# Side-chain changes in a minibinder against mitochondrial distribution and morphology protein 35

The starting design was a three-helix minibinder of 75 residues, set against mitochondrial distribution and morphology protein 35 from Plasmodiidae, or possibly one domain of it.

Starting design: NPYEIFAEGAARHHGLSPELSEEQEELLELSLEVIEEIEAAEGEGGEPSEEQIMERIFDALFIVALNPKIKELNN

Target: MDNTKKETAKDTIKAQLEAIEECKEKKEKYVKCFNNWYKNNFLKGDLTQACDDYYEDYQICILNDLNKKGLGHLTNLQKEK

Here is the predicted structure of the unmutated complex.
Amino acid sequence: MDNTKKETAKDTIKAQLEAIEECKEKKEKYVKCFNNWYKNNFLKGDLTQACDDYYEDYQICILNDLNKKGLGHLTNLQKEK
Amino acid sequence: NPYEIFAEGAARHHGLSPELSEEQEELLELSLEVIEEIEAAEGEGGEPSEEQIMERIFDALFIVALNPKIKELNN
């Protein structure tokens, strides 16, 4: 990645990290569910997916924050499927 | 390596393949770099705790999940 492309990508990442901070309440709920799954399922070899509702709520919050800033095109959330 | 195991778990939980593409690995490295730069500007030094390292990995992989194709970042 050249320097110009890297700097543009860094600006995008900074905007996404700001959205993560704005969505910290949704993040905290998702992280609690993830930590439980990680310790009690993943580390024991159980790969059953969990926490879909928390993850979706978190993603929606991120997309809404980025859309308010005119940056919704910086994610693939609308193209997920 | 406990951090590699944690990273695999986080990637799977964020809906990523356990084997990231080259573009996704580049984005991961860049995301970790940006997170570290921000934390360095806020802190005056010190080694990050294990929990801070895990949170960095968690967030960087979440960013990778948001942007699976790095070329879309160049708009």
């Amino acid at each position: 990645m050249d320097n110009t492309k890297k700097e543009t990508a860094k600006d995008t990442i900074k905007a996404q990290l700001e959205a993560i901070e704005e969505c910290k309440e949704k993040k905290e709920k998702y992280v609690k569910c993830f930590n439980n799954w990680y310790k009690n399922n993943f580390l024991k070899g159980d790969l059953t997916q969990a926490c879909d509702d928390y993850y979706e709520d978190y993603q929606i919050c991120i997309l809404n924050d980025l859309n308010k800033k005119g940056l919704g095109h910086l994610t693939n959330l609308q193209k997920e499927k | 390596n406990p951090y590699e195991i944690f990273a695999e778990g986080a990637a799977r939980h964020h809906g990523l393949s356990p084997e990231l593409s080259e573009e996704q690995e580049e984005l991961l490295e860049l995301s970790l770099e940006v997170i570290e730069e921000i934390e360095a500007a806020e802190g005056e030094g010190g080694e990050p705790s294990e929990e801070q390292i895990m949170e960095r990995i968690f967030d960087a992989l979440f960013i990778v999940a948001l942007n699976p194709k790095i070329k879309e970042l160049n708009n």

All structures and binding changes described here were predicted by a computational model, not observed in experiments.

The binder's first helix lay against an aromatic patch that included target Tyr30, Phe34, Trp37 and Tyr38. Its second helix covered target Ile13 and Leu17, with glutamates reaching target Lys6 and Lys10. Its third helix set hydrophobic side chains against target Ile20, Val31, Tyr55, Tyr58 and Ile62, and acidic ones against Lys27. Each round was compared with the best design so far, called the reference, which at first was the starting design.

Round 1. R12Y replaced a first-helix arginine that rested against target Phe42 and Leu47. With R12Y, the binder was predicted to grip the target about the same, and the reference stayed. The tyrosine lay against target Trp37 and Leu47 and hydrogen-bonded to the Leu47 backbone. Contacts with target Phe42 disappeared, so gains and losses may have balanced.

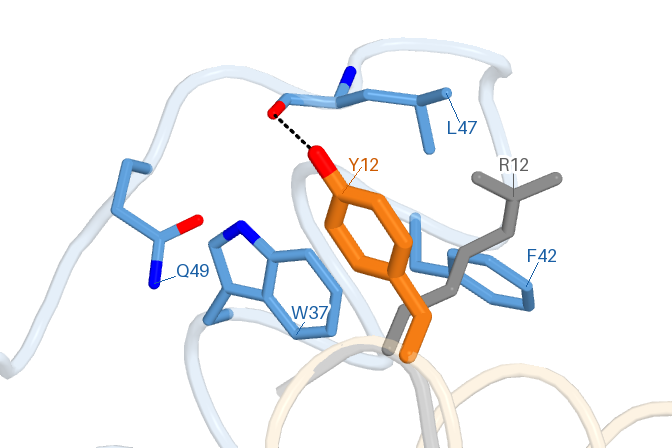
R12Y beside target Trp37, Phe42, Leu47 and Gln49, with the old side chain gray, the new one orange and target residues blue. Dashes in these pictures mark polar contacts in a single prediction; some don't hold up in repeat predictions, and the text doesn't count them.

Round 2. I5T changed a first-helix isoleucine that only grazed target Tyr38, Phe42 and Leu43. With I5T, the modelled binder held the target just as firmly, and the mutation was not kept. The smaller, more polar threonine brushed the same residues, suggesting that there was little packing here to lose.

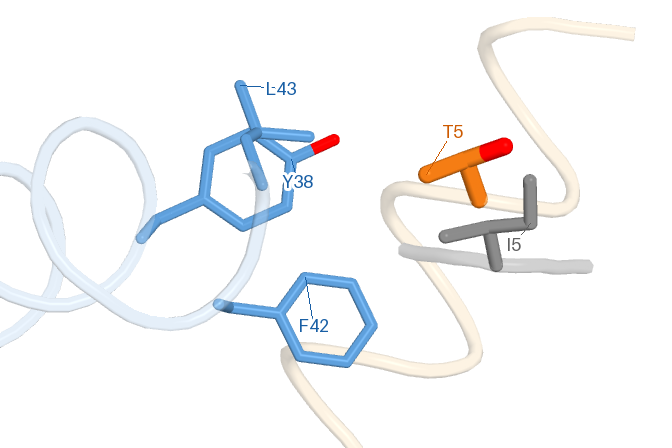
I5T with target Tyr38, Phe42 and Leu43.

Round 3. E55Y replaced a third-helix glutamate that formed a salt bridge with target Lys27. The sequence containing E55Y bound with essentially unchanged predicted tightness and was set aside. The tyrosine gave up the charge pair and only skimmed target Val31 and Asn35. Exposed salt bridges often contribute little because water competes for both charges, which may have applied here.

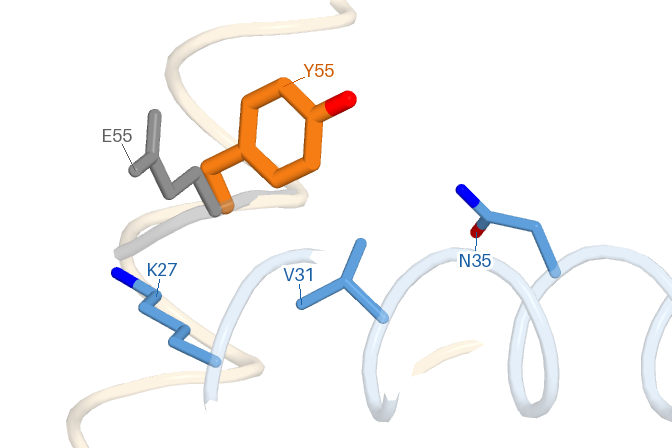
E55Y with target Lys27, Val31 and Asn35.

Round 4. E33F removed a second-helix glutamate that paired with target Lys6 and Lys10. Introducing E33F kept the computed affinity about level, so the reference stood. The phenylalanine leaned on target Lys10, while binder Glu37 lost its own bridge to that lysine. A lysine's hydrocarbon stem can support a ring, and this packing perhaps offset the lost charge pairs.

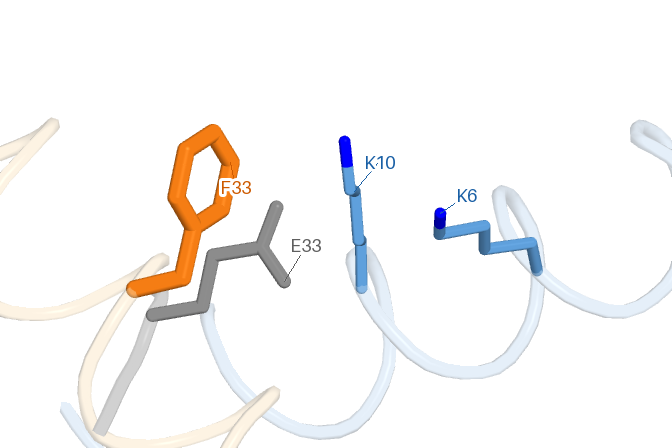
E33F with target Lys6 and Lys10.

Round 5. H14M replaced a first-helix histidine that touched target Tyr30 and Tyr55 and hydrogen-bonded to Tyr30. Predicted binding improved with H14M, and this design became the reference. Methionine retained the packing and backbone hydrogen bond with target Tyr55 but let go of Tyr30. Farther away, the backbone of binder Ala65 gained a hydrogen bond to target Asn76, and binder Pro68 met target Thr75. A nonpolar side chain is cheaper to bury than histidine and may have suited this spot, though the distant adjustments could also have contributed.

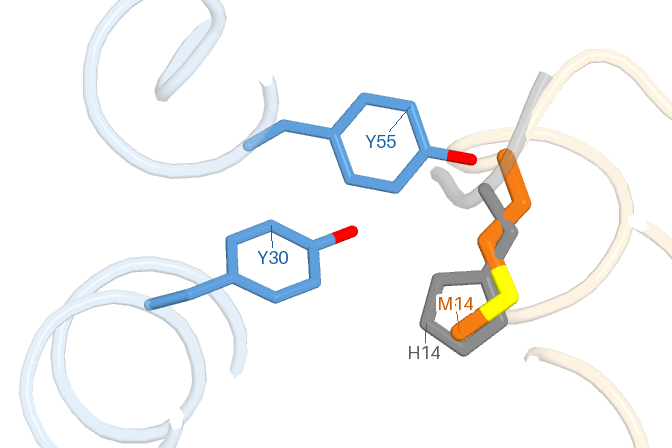
H14M with target Tyr30 and Tyr55.

Round 6. V34L enlarged a second-helix valine nestled among target Lys10, Ile13 and Lys14. The predicted effect of V34L was neutral, and valine stayed. Leucine reached the same residues, but binder Glu33 and Glu37 lost their bridges to target Lys10. The added bulk apparently offered no net benefit.

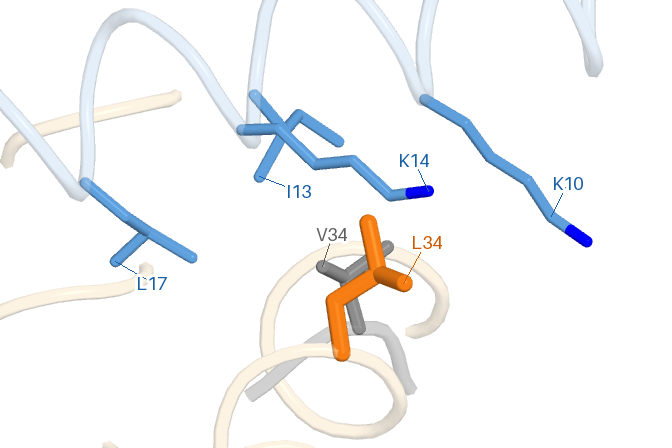
V34L with target Lys10, Ile13, Lys14 and Leu17.

Round 7. F58M and P68Y came together in the third helix, where the phenylalanine lay against target Tyr30, Val31 and Phe34, and the proline against target Leu74 and Thr75. With both mutations, the binder was expected to grip about the same, and neither was carried forward. Methionine kept target Val31 and Phe34, while the tyrosine found no lasting partner. Binder Leu66 gained packing with target Gln16 and Leu63, and backbone hydrogen bonds to target Asn76 vanished. The mutations might each have been neutral, or might have cancelled.

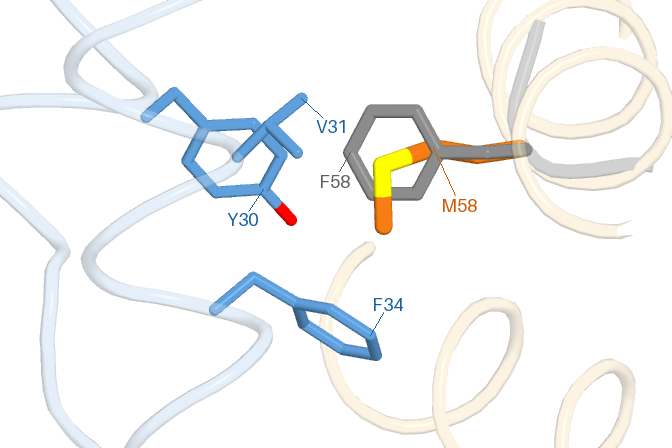
F58M with target Tyr30, Val31 and Phe34.

Round 8. A65S added a hydroxyl to a third-helix alanine whose backbone hydrogen-bonded to target Asn76. With A65S, the binder held the target just as firmly in the model, leaving the reference in place. Serine preserved that bond, which needs no particular side chain, and its hydroxyl found no steady partner on the target.

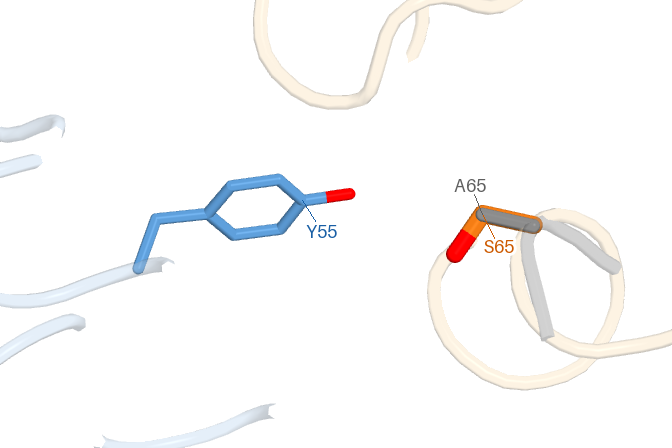
A65S with target Tyr55.

Round 9. F58L changed the binder phenylalanine that contacted target Tyr30, Val31 and Phe34. The sequence containing F58L was predicted to bind about as tightly and was not retained. Like methionine, leucine kept target Val31 and Phe34 but lost Tyr30, and binder Glu55 now packed against target Lys27. Hydrophobic bulk seemed sufficient here without an aromatic ring.

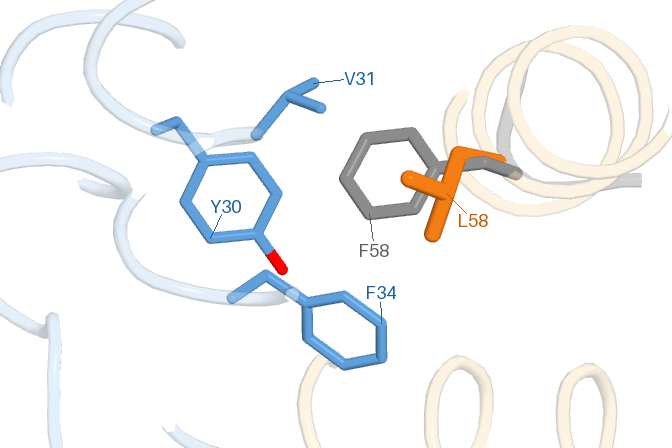
F58L with target Tyr30, Val31 and Phe34.

Round 10. P68A replaced the third-helix proline that rested on target Leu74 and Thr75. Introducing P68A raised the predicted affinity, giving a new reference that carried H14M and P68A. Alanine itself made no stable target contact. Binder Leu66 gained target Gln16 and Leu63, and binder Lys69 gained target Gln59, while the backbone bonds to target Asn76 were lost. Proline lacks the amide hydrogen used in helical bonding, so alanine may have let the helix settle better. However, tyrosine had produced similar shifts alongside F58M without a gain, so removing proline may not have been the whole explanation.

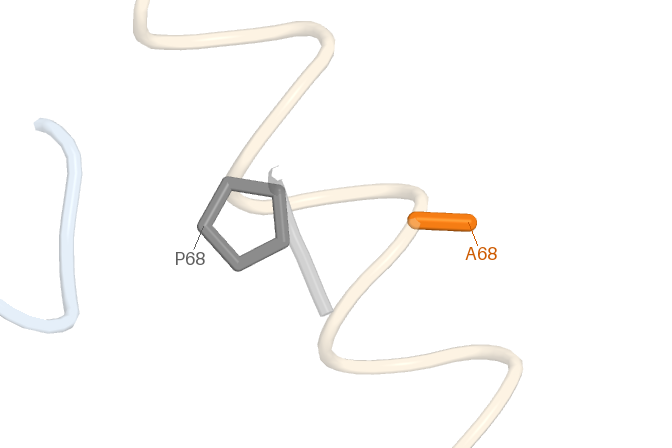
P68A, with the old binder laid onto the new pose and no target residue near enough to draw.

Round 11. L27F put a ring in place of a second-helix leucine that touched target Ile13. Computed binding was essentially unaffected by L27F, and leucine remained. Phenylalanine reached target Ala9 as well as Ile13, a reminder that additional contact need not strengthen predicted binding.

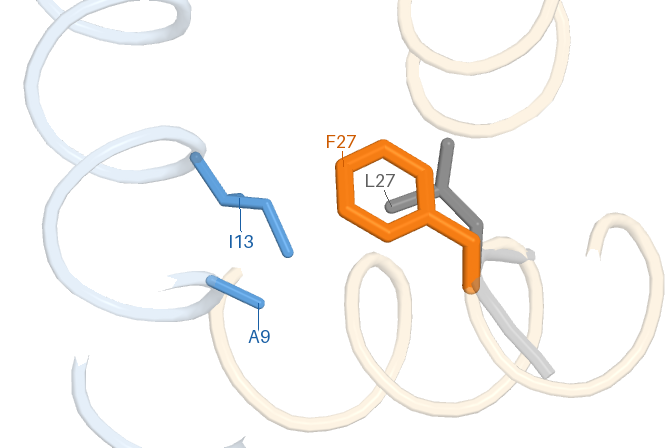
L27F with target Ala9 and Ile13.

Round 12. E37D shortened the second-helix glutamate that bridged to target Lys10. The modelled effect of E37D was neutral, and the mutation was dropped. Aspartate, shorter by one methylene, had no consistent target contact, which suggested that this salt bridge was also dispensable.

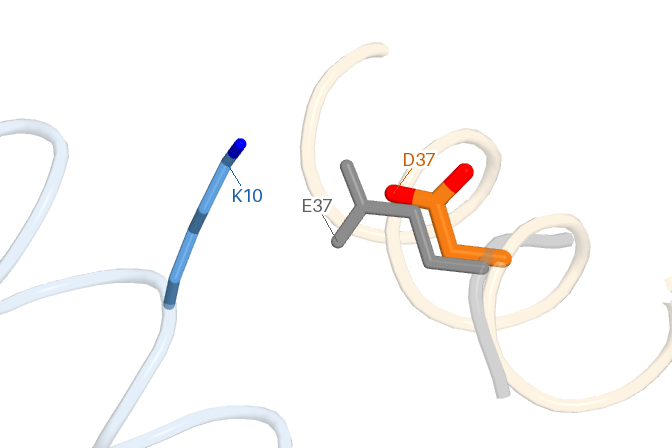
E37D with target Lys10.

Round 13. F6W enlarged a first-helix phenylalanine that sat against target Phe34 and Tyr38, with its backbone hydrogen-bonded to Tyr38. With F6W, the predicted grip was about the same, and the reference held. Tryptophan preserved these interactions, while binder Ile5 and Arg12 picked up target Tyr38 and Phe42, respectively. The smaller ring probably already covered the useful surface.

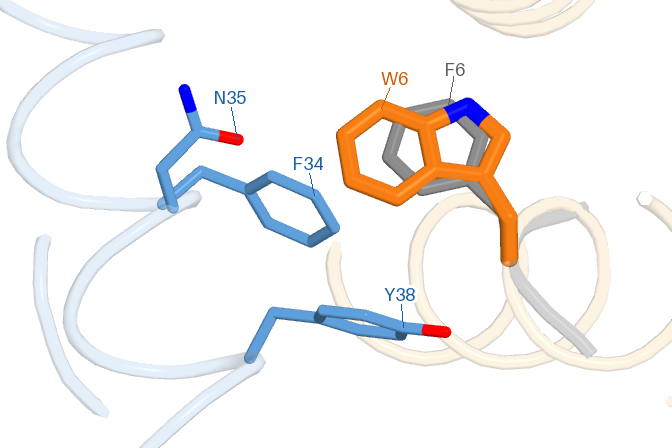
F6W with target Phe34, Asn35 and Tyr38.

Round 14. E55L exchanged the binder glutamate paired with target Lys27 for a nonpolar residue. With E55L, the binder was computed to hold the target just as firmly, and glutamate stayed. Leucine made no persistent target contact. As with E55Y, losing the bridge seemed to cost little, perhaps because binder Asp59 also paired with that lysine.

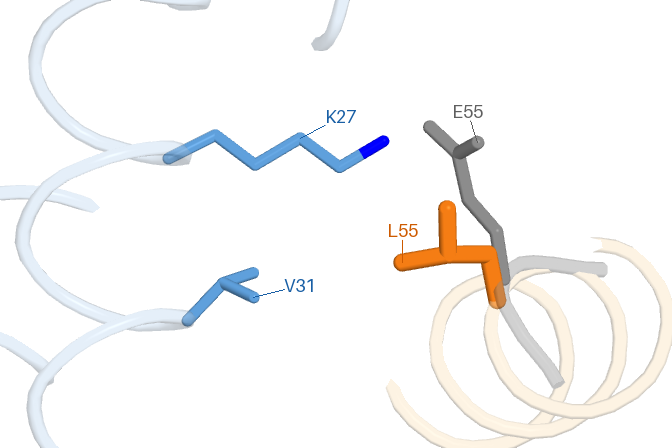
E55L with target Lys27 and Val31.

Round 15. F6Y added a hydroxyl to the binder ring lying against target Phe34 and Tyr38. The sequence containing F6Y bound with much the same predicted tightness and was not adopted. Tyrosine kept the original contacts and added a hydrogen bond to target Asn35. That bond may simply have replaced ones that both groups otherwise made with water.

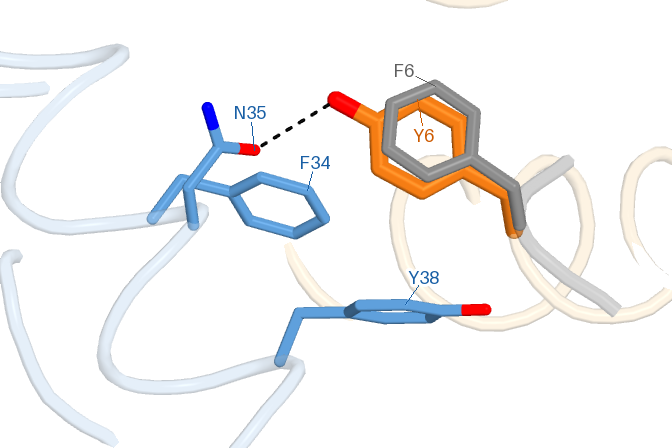
F6Y with target Phe34, Asn35 and Tyr38.

Round 16. R12Y and H13S changed neighbors in the first helix. The arginine touched target Leu47, while the histidine sat among target Tyr30, Phe34, Trp37 and Cys51, with hydrogen bonds involving Tyr30, Gln49 and Ala50. Introducing the pair raised the computed affinity, and both joined the reference. Tyrosine again lay against target Trp37 and Leu47 and bonded to the Leu47 backbone. Serine retained only the bond to target Tyr30 and the contact with Phe34. R12Y alone had been neutral in an earlier background, so the gain might have come from serine or from the combination, with tyrosine covering Trp37 while a smaller residue satisfied Tyr30. H13S was never tried alone.

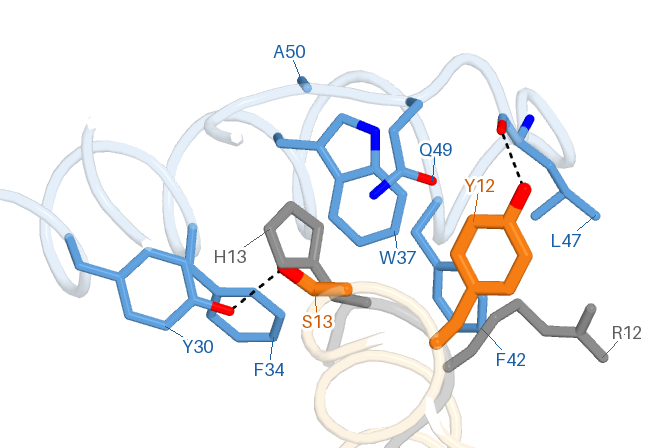
R12Y and H13S with target Tyr30, Phe34, Trp37, Phe42, Leu47, Gln49 and Ala50.

Round 17. M14F replaced the first-helix methionine resting on target Tyr55. Predicted binding was largely unaffected by M14F, so methionine was kept. Phenylalanine contacted both target Tyr30 and Tyr55. Its similar showing fitted the idea that nonpolar character mattered more here than exact shape.

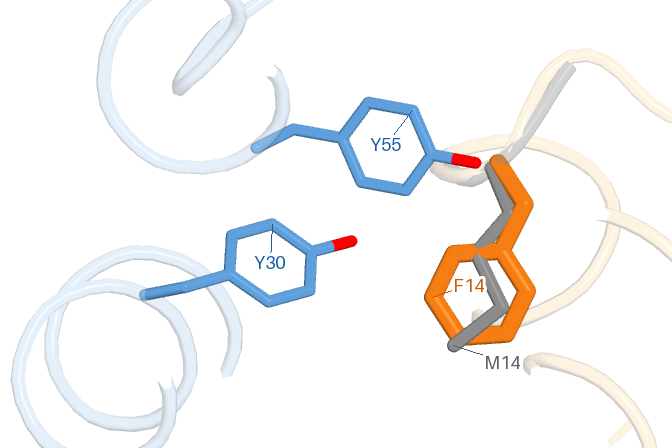
M14F with target Tyr30 and Tyr55.

Round 18. L27Y changed the second-helix leucine on target Ile13, and N67L replaced a third-helix asparagine that hydrogen-bonded to target Gln16. Their joint effect on predicted binding was detrimental, and neither was kept. Tyrosine still touched target Ile13 and made its own bond to Gln16, whereas the new leucine had no steady partner. Binder Leu30 lost target Ala9, Lys10 and Ile13 and gained Met1. Disturbed packing along the second helix was a plausible cause, but neither mutation could be blamed individually.

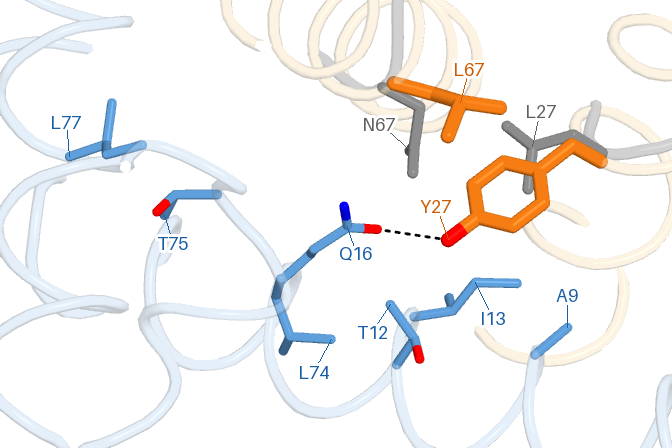
L27Y and N67L with target Ala9, Thr12, Ile13, Gln16, Leu74, Thr75 and Leu77.

The best design overall was the reference from round 16, carrying R12Y, H13S, H14M and P68A. Its predicted binding was far better than that of the starting design, and its interface was modelled with confidence.

Final design: NPYEIFAEGAAYSMGLSPELSEEQEELLELSLEVIEEIEAAEGEGGEPSEEQIMERIFDALFIVALNAKIKELNN

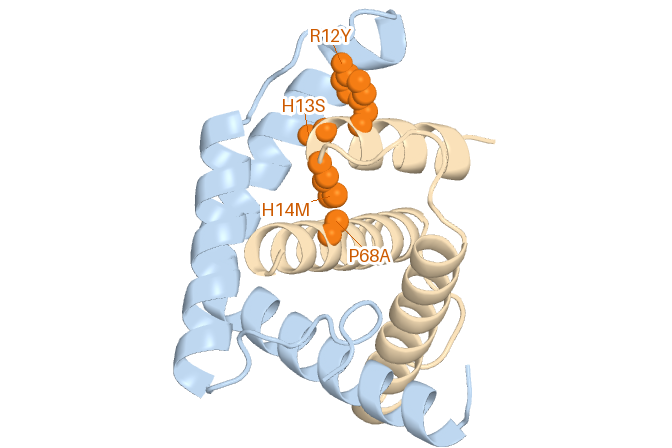
The final complex, with the target pale blue, the binder pale orange and side chains that differ from the start as orange spheres.

Around the target's aromatic patch, the predictions favored a nonpolar residue at binder position 14, either methionine or phenylalanine, and the pairing of binder Tyr12 with Ser13. Binder position 6 accepted every aromatic ring tried, and position 58 accepted phenylalanine or leucine. At position 68, the predictions preferred helix-friendly alanine to proline, even without direct target contact. Binder Leu30, Phe62, Ile63 and Leu66 supplied further hydrophobic packing but were never varied, so their importance was inferred from the structures alone.

The models gave little reason to enlarge hydrophobic residues that already packed, or to prize the individual salt bridges at binder positions 33, 37 and 55. The change to avoid was L27Y combined with N67L. Overall, the predictions favored nonpolar cover for target Ile13 and the aromatic surfaces, compact polar partners for target Tyr30 and Gln16, and no proline at binder position 68.